# A helical minibinder against a bacterial GIY-YIG protein

A phenylalanine sits on a helix of this bacterial GIY-YIG domain-containing protein, offering a binder its aromatic ring. The same site includes tyrosines, a loop bearing isoleucine, threonine and valine, and a helical stretch rich in lysine and arginine.

Target sequence: MQYGGTVYIMTNAIHTVLYIGVTSDLYARVSEHKEKKYPTSFTARYNCSKLVYYETFSRIEEAIIREKQMKKWKRTWKLEAINKMNPQWKDLFKTL

Starting minibinder, 94 residues: SKKALAKYYKKQLNKYQDLALMYEDILVGYENGDNVYDFFQFALENDPLAKKIDKKSKKFKKDLKAMMKYYGKKYDKYYKLYMKIKKEMEKEAQ

This is the structural model for those sequences.
């Protein structure tokens, strides 16, 4: 059985940008953000290299549905989800 | 009031960040050879300017990048305004 997908939130050092993404390989995708694989992107320009939230699903389709849902959230709801999982806003990448 | 203006600036910068990130998602997926149909449909539903982008055109990538940069510049404007007024309000509260 393949591990499915992960929805995640990246932010910058001062927590002004909240990027929501979905991936089948969280470690690789966060590494791409940190390496600025797409250097002209908005997330690269604002150094959105800090992983502050993730949620894993057994199927990638479930993660995609969740991502679409979360992208429609008000910013305050995104902040609540982060605060519940990661109240200290630590970079979770080190624990992957 | 400065409080009301700060709230307006924060609302604008959050709006433009979401729009810039929306086009970043489409652009990155497109460059990876992914099917970006669902992401582009989301843009059509949330940004009237997305109608001007032809996903079958050779200019599709260029147009996505232009939209991402356009909204990124709007984000920069309101970020600066927000940070300036927040700093002024903090000084007045001291």
């Amino acid at each position: 059985m393949q591990y499915g997908g992960t929805v995640y939130i990246m932010t910058n050092a001062i927590h002004t940008v909240l990027y929501i993404g979905v991936t089948s390989d969280l470690y690789a995708r966060v590494s791409e953000h940190k390496e600025k694989k797409y250097p002209t992107s908005f997330t690269a320009r604002y150094n959105c290299s800090k992983l502050v939230y993730y949620e894993t699903f057994s199927r990638i389709e479930e993660a995609i549905i969740r991502e679409k849902q979360m992208k429609k959230w008000k910013r305050t709801w995104k902040l609540e989800a982060i605060n519940k999982m990661n109240p200290q806003w630590k970079d979770l990448f080190k624990t992957l | 009031s400065k409080k009301a203006l700060a709230k307006y600036y924060k609302k604008q910068l959050n709006k433009y960040q979401d729009l810039a990130l929306m086009y970043e998602d489409i652009l990155v997926g497109y460059e990876n050879g992914d099917n970006v149909y669902d992401f582009f449909q989301f843009a059509l539903e949330n940004d009237p300017l997305a109608k001007k982008i032809d996903k079958k055109s050779k200019k599709f990538k260029k147009d996505l990048k232009a939209m991402m940069k356009y909204y990124g510049k709007k984000y920069d404007k309101y970020y600066k305004l927000y940070m300036k007024i927040k700093k002024e309000m903090e000084k007045e509260a001291q």

All structures and binding effects described here were computed, and none was measured. Each variant was made from, and compared with, the working design, meaning the best design up to that point.

## 1. D34E

D34E was expected to hurt binding. Binder Asp34 lay in a loop and made no lasting contact with the target. Glutamate keeps the charge and adds only a methylene group, yet the variant could not be placed reliably on the target. The contacts did not explain the loss.

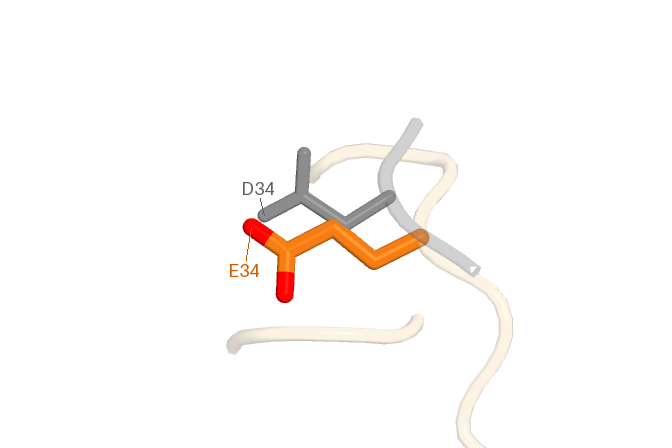
D34E, with the old side chain in gray and the new in orange; target residues, blue in other close-ups, are too distant to be drawn. Dashes in these pictures mark polar contacts in a single prediction; the discussion ignores those that don't recur across predictions.

## 2. G29L

G29L was expected to give a weaker binder. Neither glycine nor leucine at this position in binder helix 1 held a steady contact with the target. Leucine usually suits a helix better than glycine does, but that brought no predicted benefit, and the interface offered no clear reason.

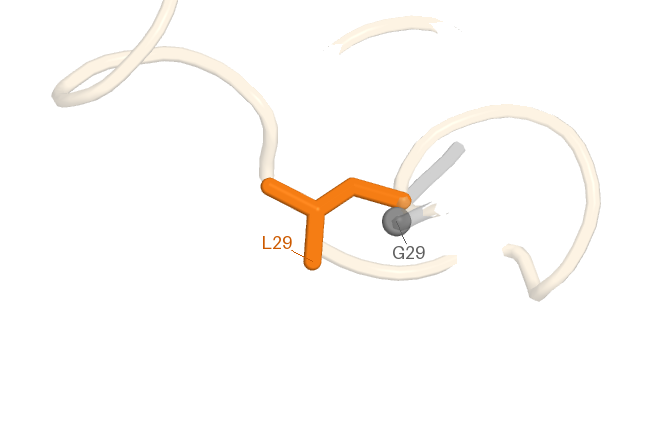
G29L, with no target residue near enough to be drawn.

## 3. E24H+G29L

Together, E24H+G29L were expected to hurt badly. Binder Glu24, in helix 1, had rested against target Ser41 and Thr43, hydrogen-bonding to Thr43 and to the backbone of Phe42 and Thr43. The variant had no dependable binding position. A carboxylate is a good partner for backbone NH groups, and histidine may have been a poor substitute, although G29L had already been unfavorable alone.

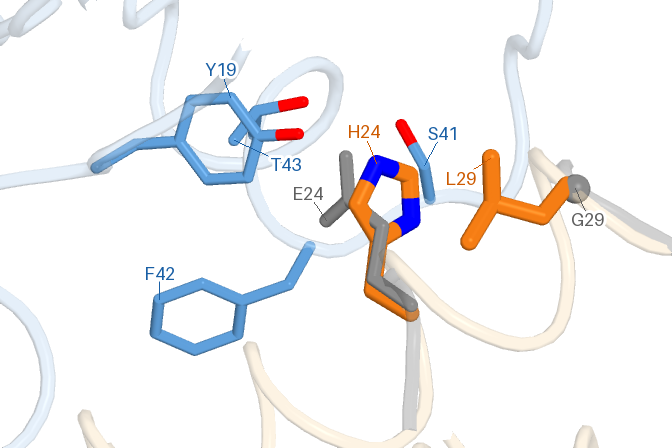
E24H+G29L overlaid on the earlier pose, with target Tyr19, Ser41, Phe42 and Thr43.

## 4. A20F+D25F

The A20F+D25F variant was expected to be a much weaker binder. In binder helix 1, Ala20 had lain against target Phe42. Binder Asp25 had hydrogen-bonded to target Tyr19 and formed a salt bridge with Lys71, despite the nearby negative charge of target Glu67. With both phenylalanines present, the placement became uncertain. Crowding or the loss of polar partners could have been responsible.

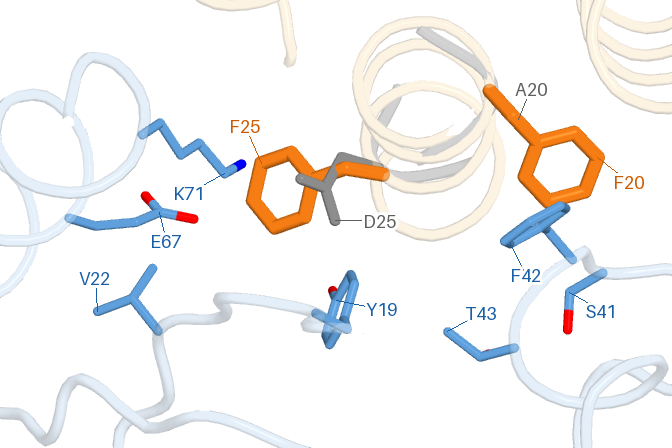
A20F+D25F overlaid on the earlier pose, with target residues including Tyr19, Phe42, Glu67 and Lys71.

## 5. E24S+D38E

E24S+D38E was expected to hurt considerably. Binder Asp38, in helix 2, had formed a salt bridge with target Lys68, while binder Glu24 had held the target's Ser41 to Thr43 segment. No reliable complex emerged. Serine was perhaps too short to reach that segment, but the longer acid at position 38 could also have contributed.

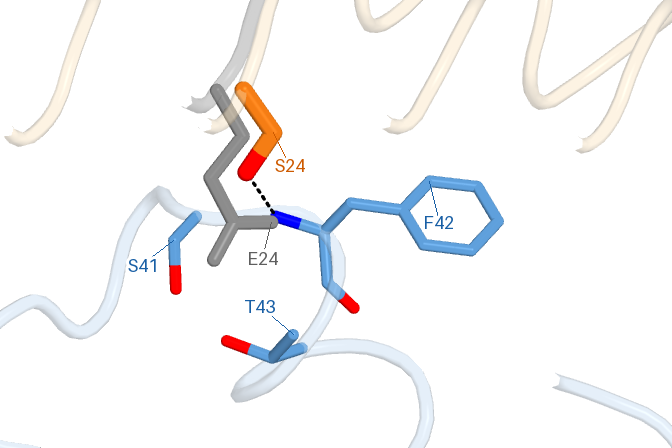
E24S beside target Ser41, Phe42 and Thr43.

## 6. E24M

On its own, E24M was expected to make a far weaker binder. Methionine has roughly the reach of glutamate but cannot reproduce its hydrogen bonds to target Phe42 and Thr43, and the variant found no convincing position. Because this mutation stood alone, it suggested that the starting design depended on those polar contacts.

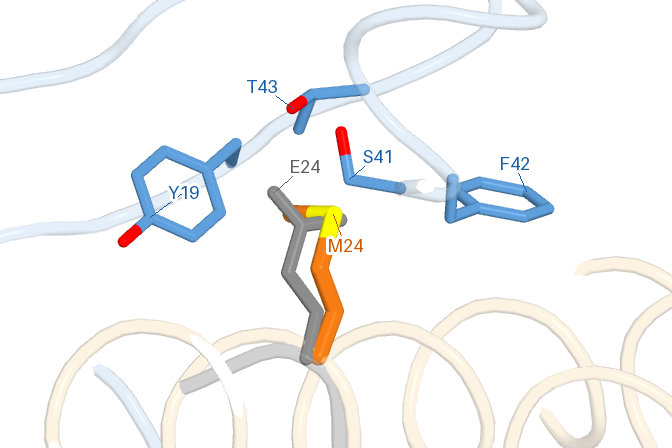
E24M overlaid on the earlier pose, with target Tyr19, Ser41, Phe42 and Thr43.

## 7. D76A

D76A was expected to hurt severely. From binder helix 4, Asp76 had formed a salt bridge with target Arg45 and a hydrogen bond with target Tyr46. Alanine can make neither, and the binder's placement was no longer trustworthy. The acid probably anchored this helix to the site.

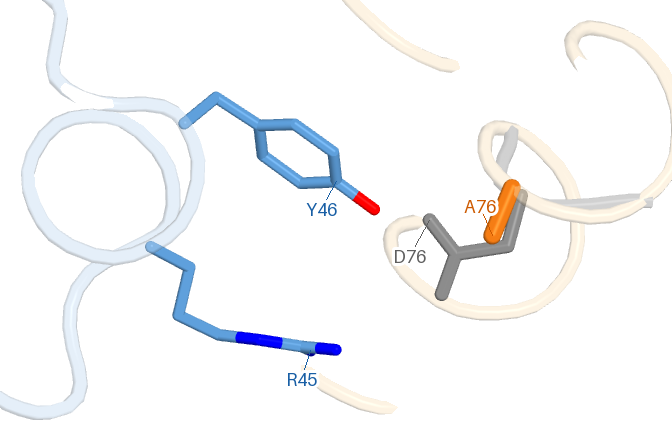
D76A overlaid on the earlier pose, with target Arg45 and Tyr46.

## 8. N32M+F39H

N32M+F39H was expected to help, and it replaced the start as the working design. In helix 1, binder Asn32 had hydrogen-bonded to target Tyr38, whereas Met32 only grazed target Glu32 and Tyr38. In helix 2, binder Phe39 had scarcely reached target Glu67, but His39 hydrogen-bonded to it, as a ring with an NH group can.

Elsewhere, binder Glu31 settled against target Tyr38, and binder Val36 and Tyr37 against target Ile64. These gains may have outweighed the loss of the salt bridge between binder Asp38 and target Lys68. Neither mutation could be credited separately.

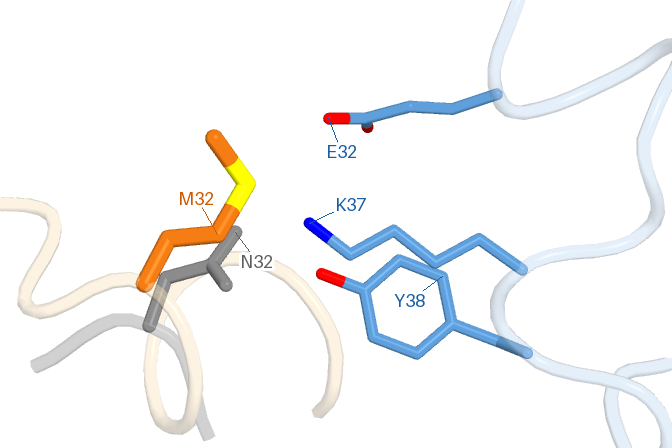
N32M with target Glu32, Lys37 and Tyr38.

## 9. D25E+H39R

A weaker binder was expected from D25E+H39R. Binder Glu25 kept the salt bridge to target Lys71 and remained near target Glu67, but lost aspartate's packing and hydrogen bond with target Tyr19. Binder Arg39 paired with target Glu67, while also bringing positive charge close to target Lys71.

Binder Asp18 lost its salt bridge to target Lys78, and the packing against target Ile64 disappeared. With opposite charges side by side on the target, a long charged residue may have met repulsion along with attraction.

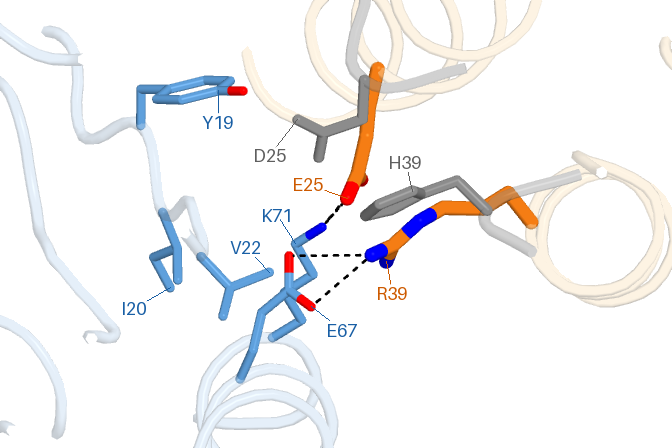
D25E+H39R with target Tyr19, Ile20, Val22, Glu67 and Lys71.

## 10. D25R+E31R

D25R+E31R was expected to hurt greatly. Both mutations reversed charges on binder helix 1, where Asp25 had engaged target Tyr19 and Lys71, and Glu31 had leaned on target Tyr38. The variant had no well-defined binding position. Repulsion between binder Arg25 and target Lys71 was a plausible cause, though the effect of E31R could not be separated.

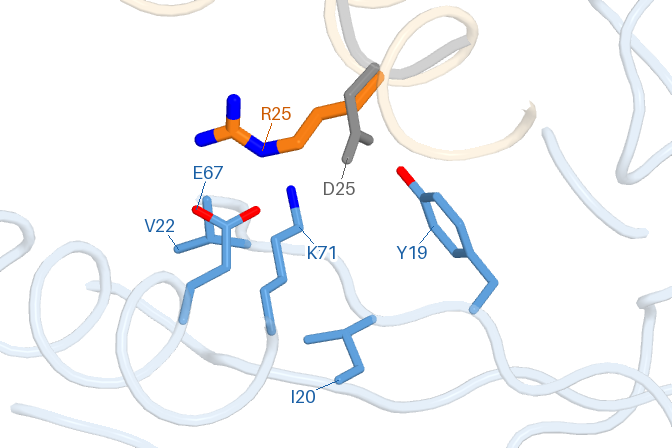
D25R overlaid on the earlier pose, with target Tyr19, Ile20, Val22, Glu67 and Lys71.

## 11. G72Y

With G72Y, the design was expected to be a much weaker binder. Binder Gly72, in helix 4, had only brushed target Phe42, and the tyrosine variant could not be positioned with confidence. A light contact need not mean spare room: glycine may have allowed a close approach that a large ring blocked.

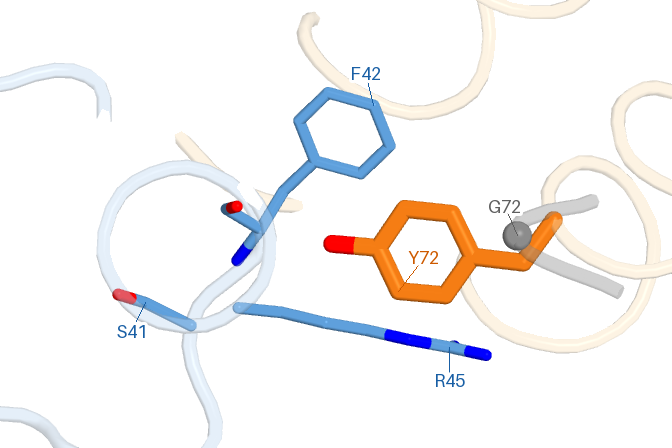
G72Y with target Ser41, Phe42 and Arg45.

## 12. Q17A

Q17A was expected to help greatly, and it joined N32M+F39H in the working design. Binder Gln17, in helix 1, had hydrogen-bonded to the backbone of target Thr16 and Leu18 and touched target Val17 and Phe42. Alanine kept only the Val17 contact, and the binder shifted.

Binder Lys10 now hydrogen-bonded to the backbone of target Ile14, and both Lys10 and binder Leu13 lay against target Thr16. Binder Asp18 gave up its salt bridge to target Lys78, while binder Glu24 lost its hold on target Ser41 and the Phe42 backbone. The smaller side chain probably let the helix fit better along the target loop, a gain worth more than glutamine's hydrogen bonds.

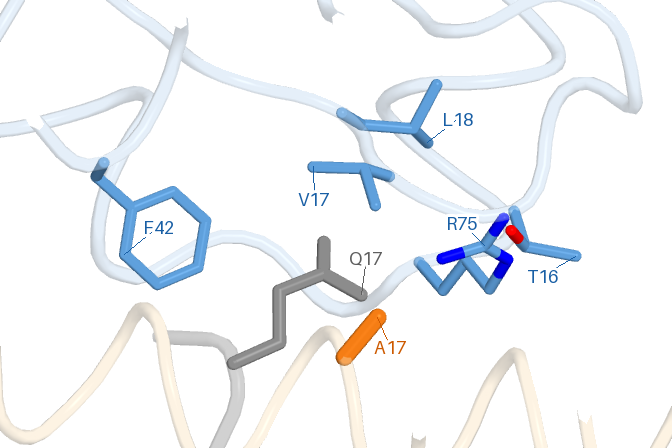
Q17A with target Thr16, Val17, Leu18, Phe42 and Arg75.

## 13. D18W+D34E

The pair D18W+D34E was expected to yield a far weaker binder. In the working design, binder Asp18 on helix 1 had formed a salt bridge with target Arg75, and binder Asp34 had just skimmed target Lys68.

The variant adopted a different pose. Its Trp18 lay against target Tyr19, Ile20 and Lys71, while its Glu34 hydrogen-bonded to target Thr23 and the Ser24 backbone and paired with target Arg29. These new contacts apparently did not make up for the arrangement they replaced. D34E had also been unfavorable alone, so tryptophan could not take all the blame.

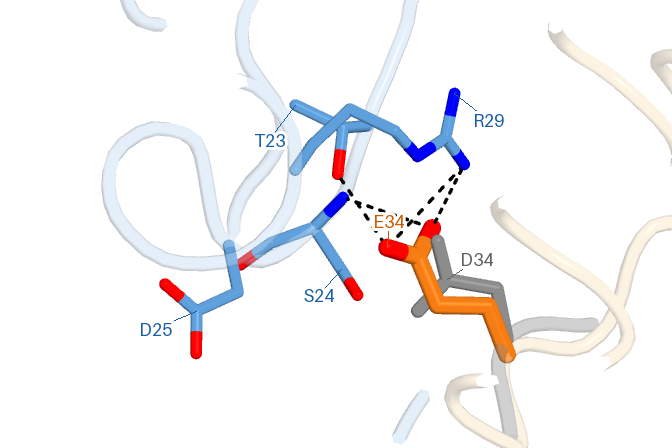
D34E, with the old binder overlaid on the new pose, beside target Thr23, Ser24, Asp25 and Arg29.

## 14. A17I+A20S

A17I+A20S was expected to leave binding about the same and was not kept. Binder Ile17 reached beyond target Val17 to Phe42 and Tyr46. Binder Ser20 made only glancing contact with those rings, where alanine had sat against Phe42, and binder Tyr75 lost contact with target Val17. The gains and losses in nonpolar packing may have cancelled.

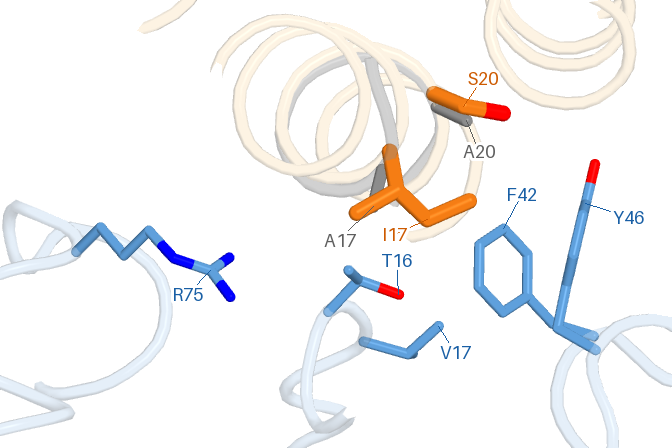
A17I+A20S with target Thr16, Val17, Phe42, Tyr46 and Arg75.

## 15. A20Q+Y79F

Little change in binding was expected from A20Q+Y79F, so the working design stood. Binder Gln20 kept the contact with target Phe42 and added packing and a hydrogen bond with target Tyr46. In helix 4, binder Phe79 met target Ile14 as tyrosine had, suggesting that this contact did not need the hydroxyl. Binder Tyr75 again parted from target Val17, perhaps offsetting the gain.

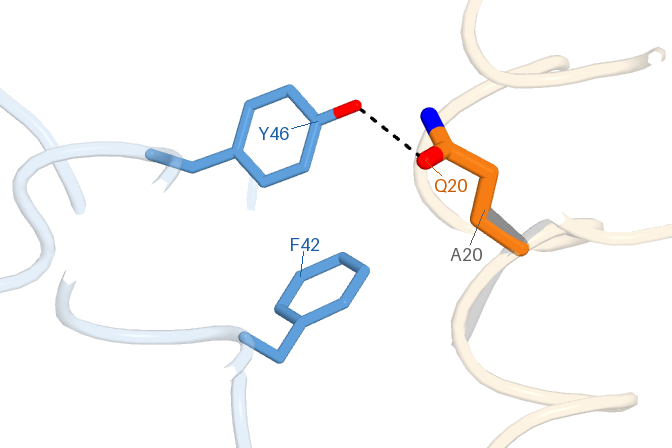
A20Q with target Phe42 and Tyr46.

## 16. E24H+H39F

E24H+H39F was expected to give a stronger binder and became the working design. By this stage binder Glu24 merely rested against target Phe42, and histidine did the same. Binder His39 no longer had a steady partner, whereas the restored Phe39 lay against target Lys68, Lys71 and Lys72. The hydrocarbon stems of lysines can cradle an aromatic ring, which may explain the gain, though neither mutation was tested alone.

In the starting design, every variant replacing Glu24 had fared far worse. The shift that accompanied Q17A probably made its hydrogen bonds dispensable.

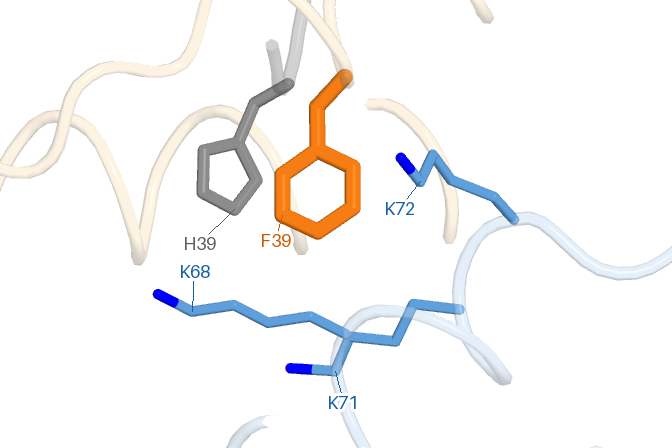
H39F with target Lys68, Lys71 and Lys72.

## The final design and what the target wants

Variant 16 was the best overall and was expected to be a far stronger binder than the start, with a confidently predicted interface. It carried Q17A+E24H+N32M, position 39 having returned to phenylalanine.

Final sequence: SKKALAKYYKKQLNKYADLALMYHDILVGYEMGDNVYDFFQFALENDPLAKKIDKKSKKFKKDLKAMMKYYGKKYDKYYKLYMKIKKEMEKEAQ

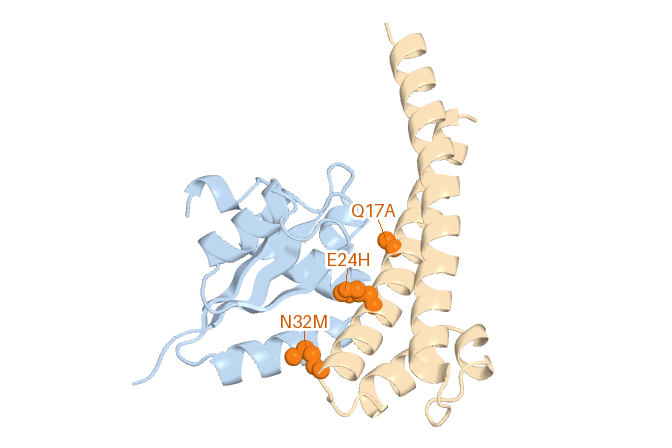
The whole final complex, with the target pale blue, the binder pale orange and side chains that differ from the start as orange spheres.

The predictions favored a largely nonpolar face on binder helix 1: Ala17 against target Val17, and Ala20, Leu21 and His24 around target Phe42, with Leu21 also reaching target Tyr19. Binder Lys10 and Leu13, with the aromatic Tyr75, Tyr79 and Tyr82, covered the target loop around Ile14 and Thr16. On helix 2, the rings of the binder's Phe39 and Phe42 suited the target's lysine stretch.

They also favored aspartates at binder positions 18, 25 and 76, paired with target Arg75, Lys71 and Arg45 respectively, although only Asp76 was tested alone. Position 24 appeared to need glutamate while it hydrogen-bonded to the target backbone, and accepted histidine after the shift.

The predictions argued against glutamine at binder position 17, leucine at 29, glutamate at 34 and tyrosine at 72, and against paired mutations that put large aromatics at 18, 20 or 25 or reversed the charges at 25 and 31.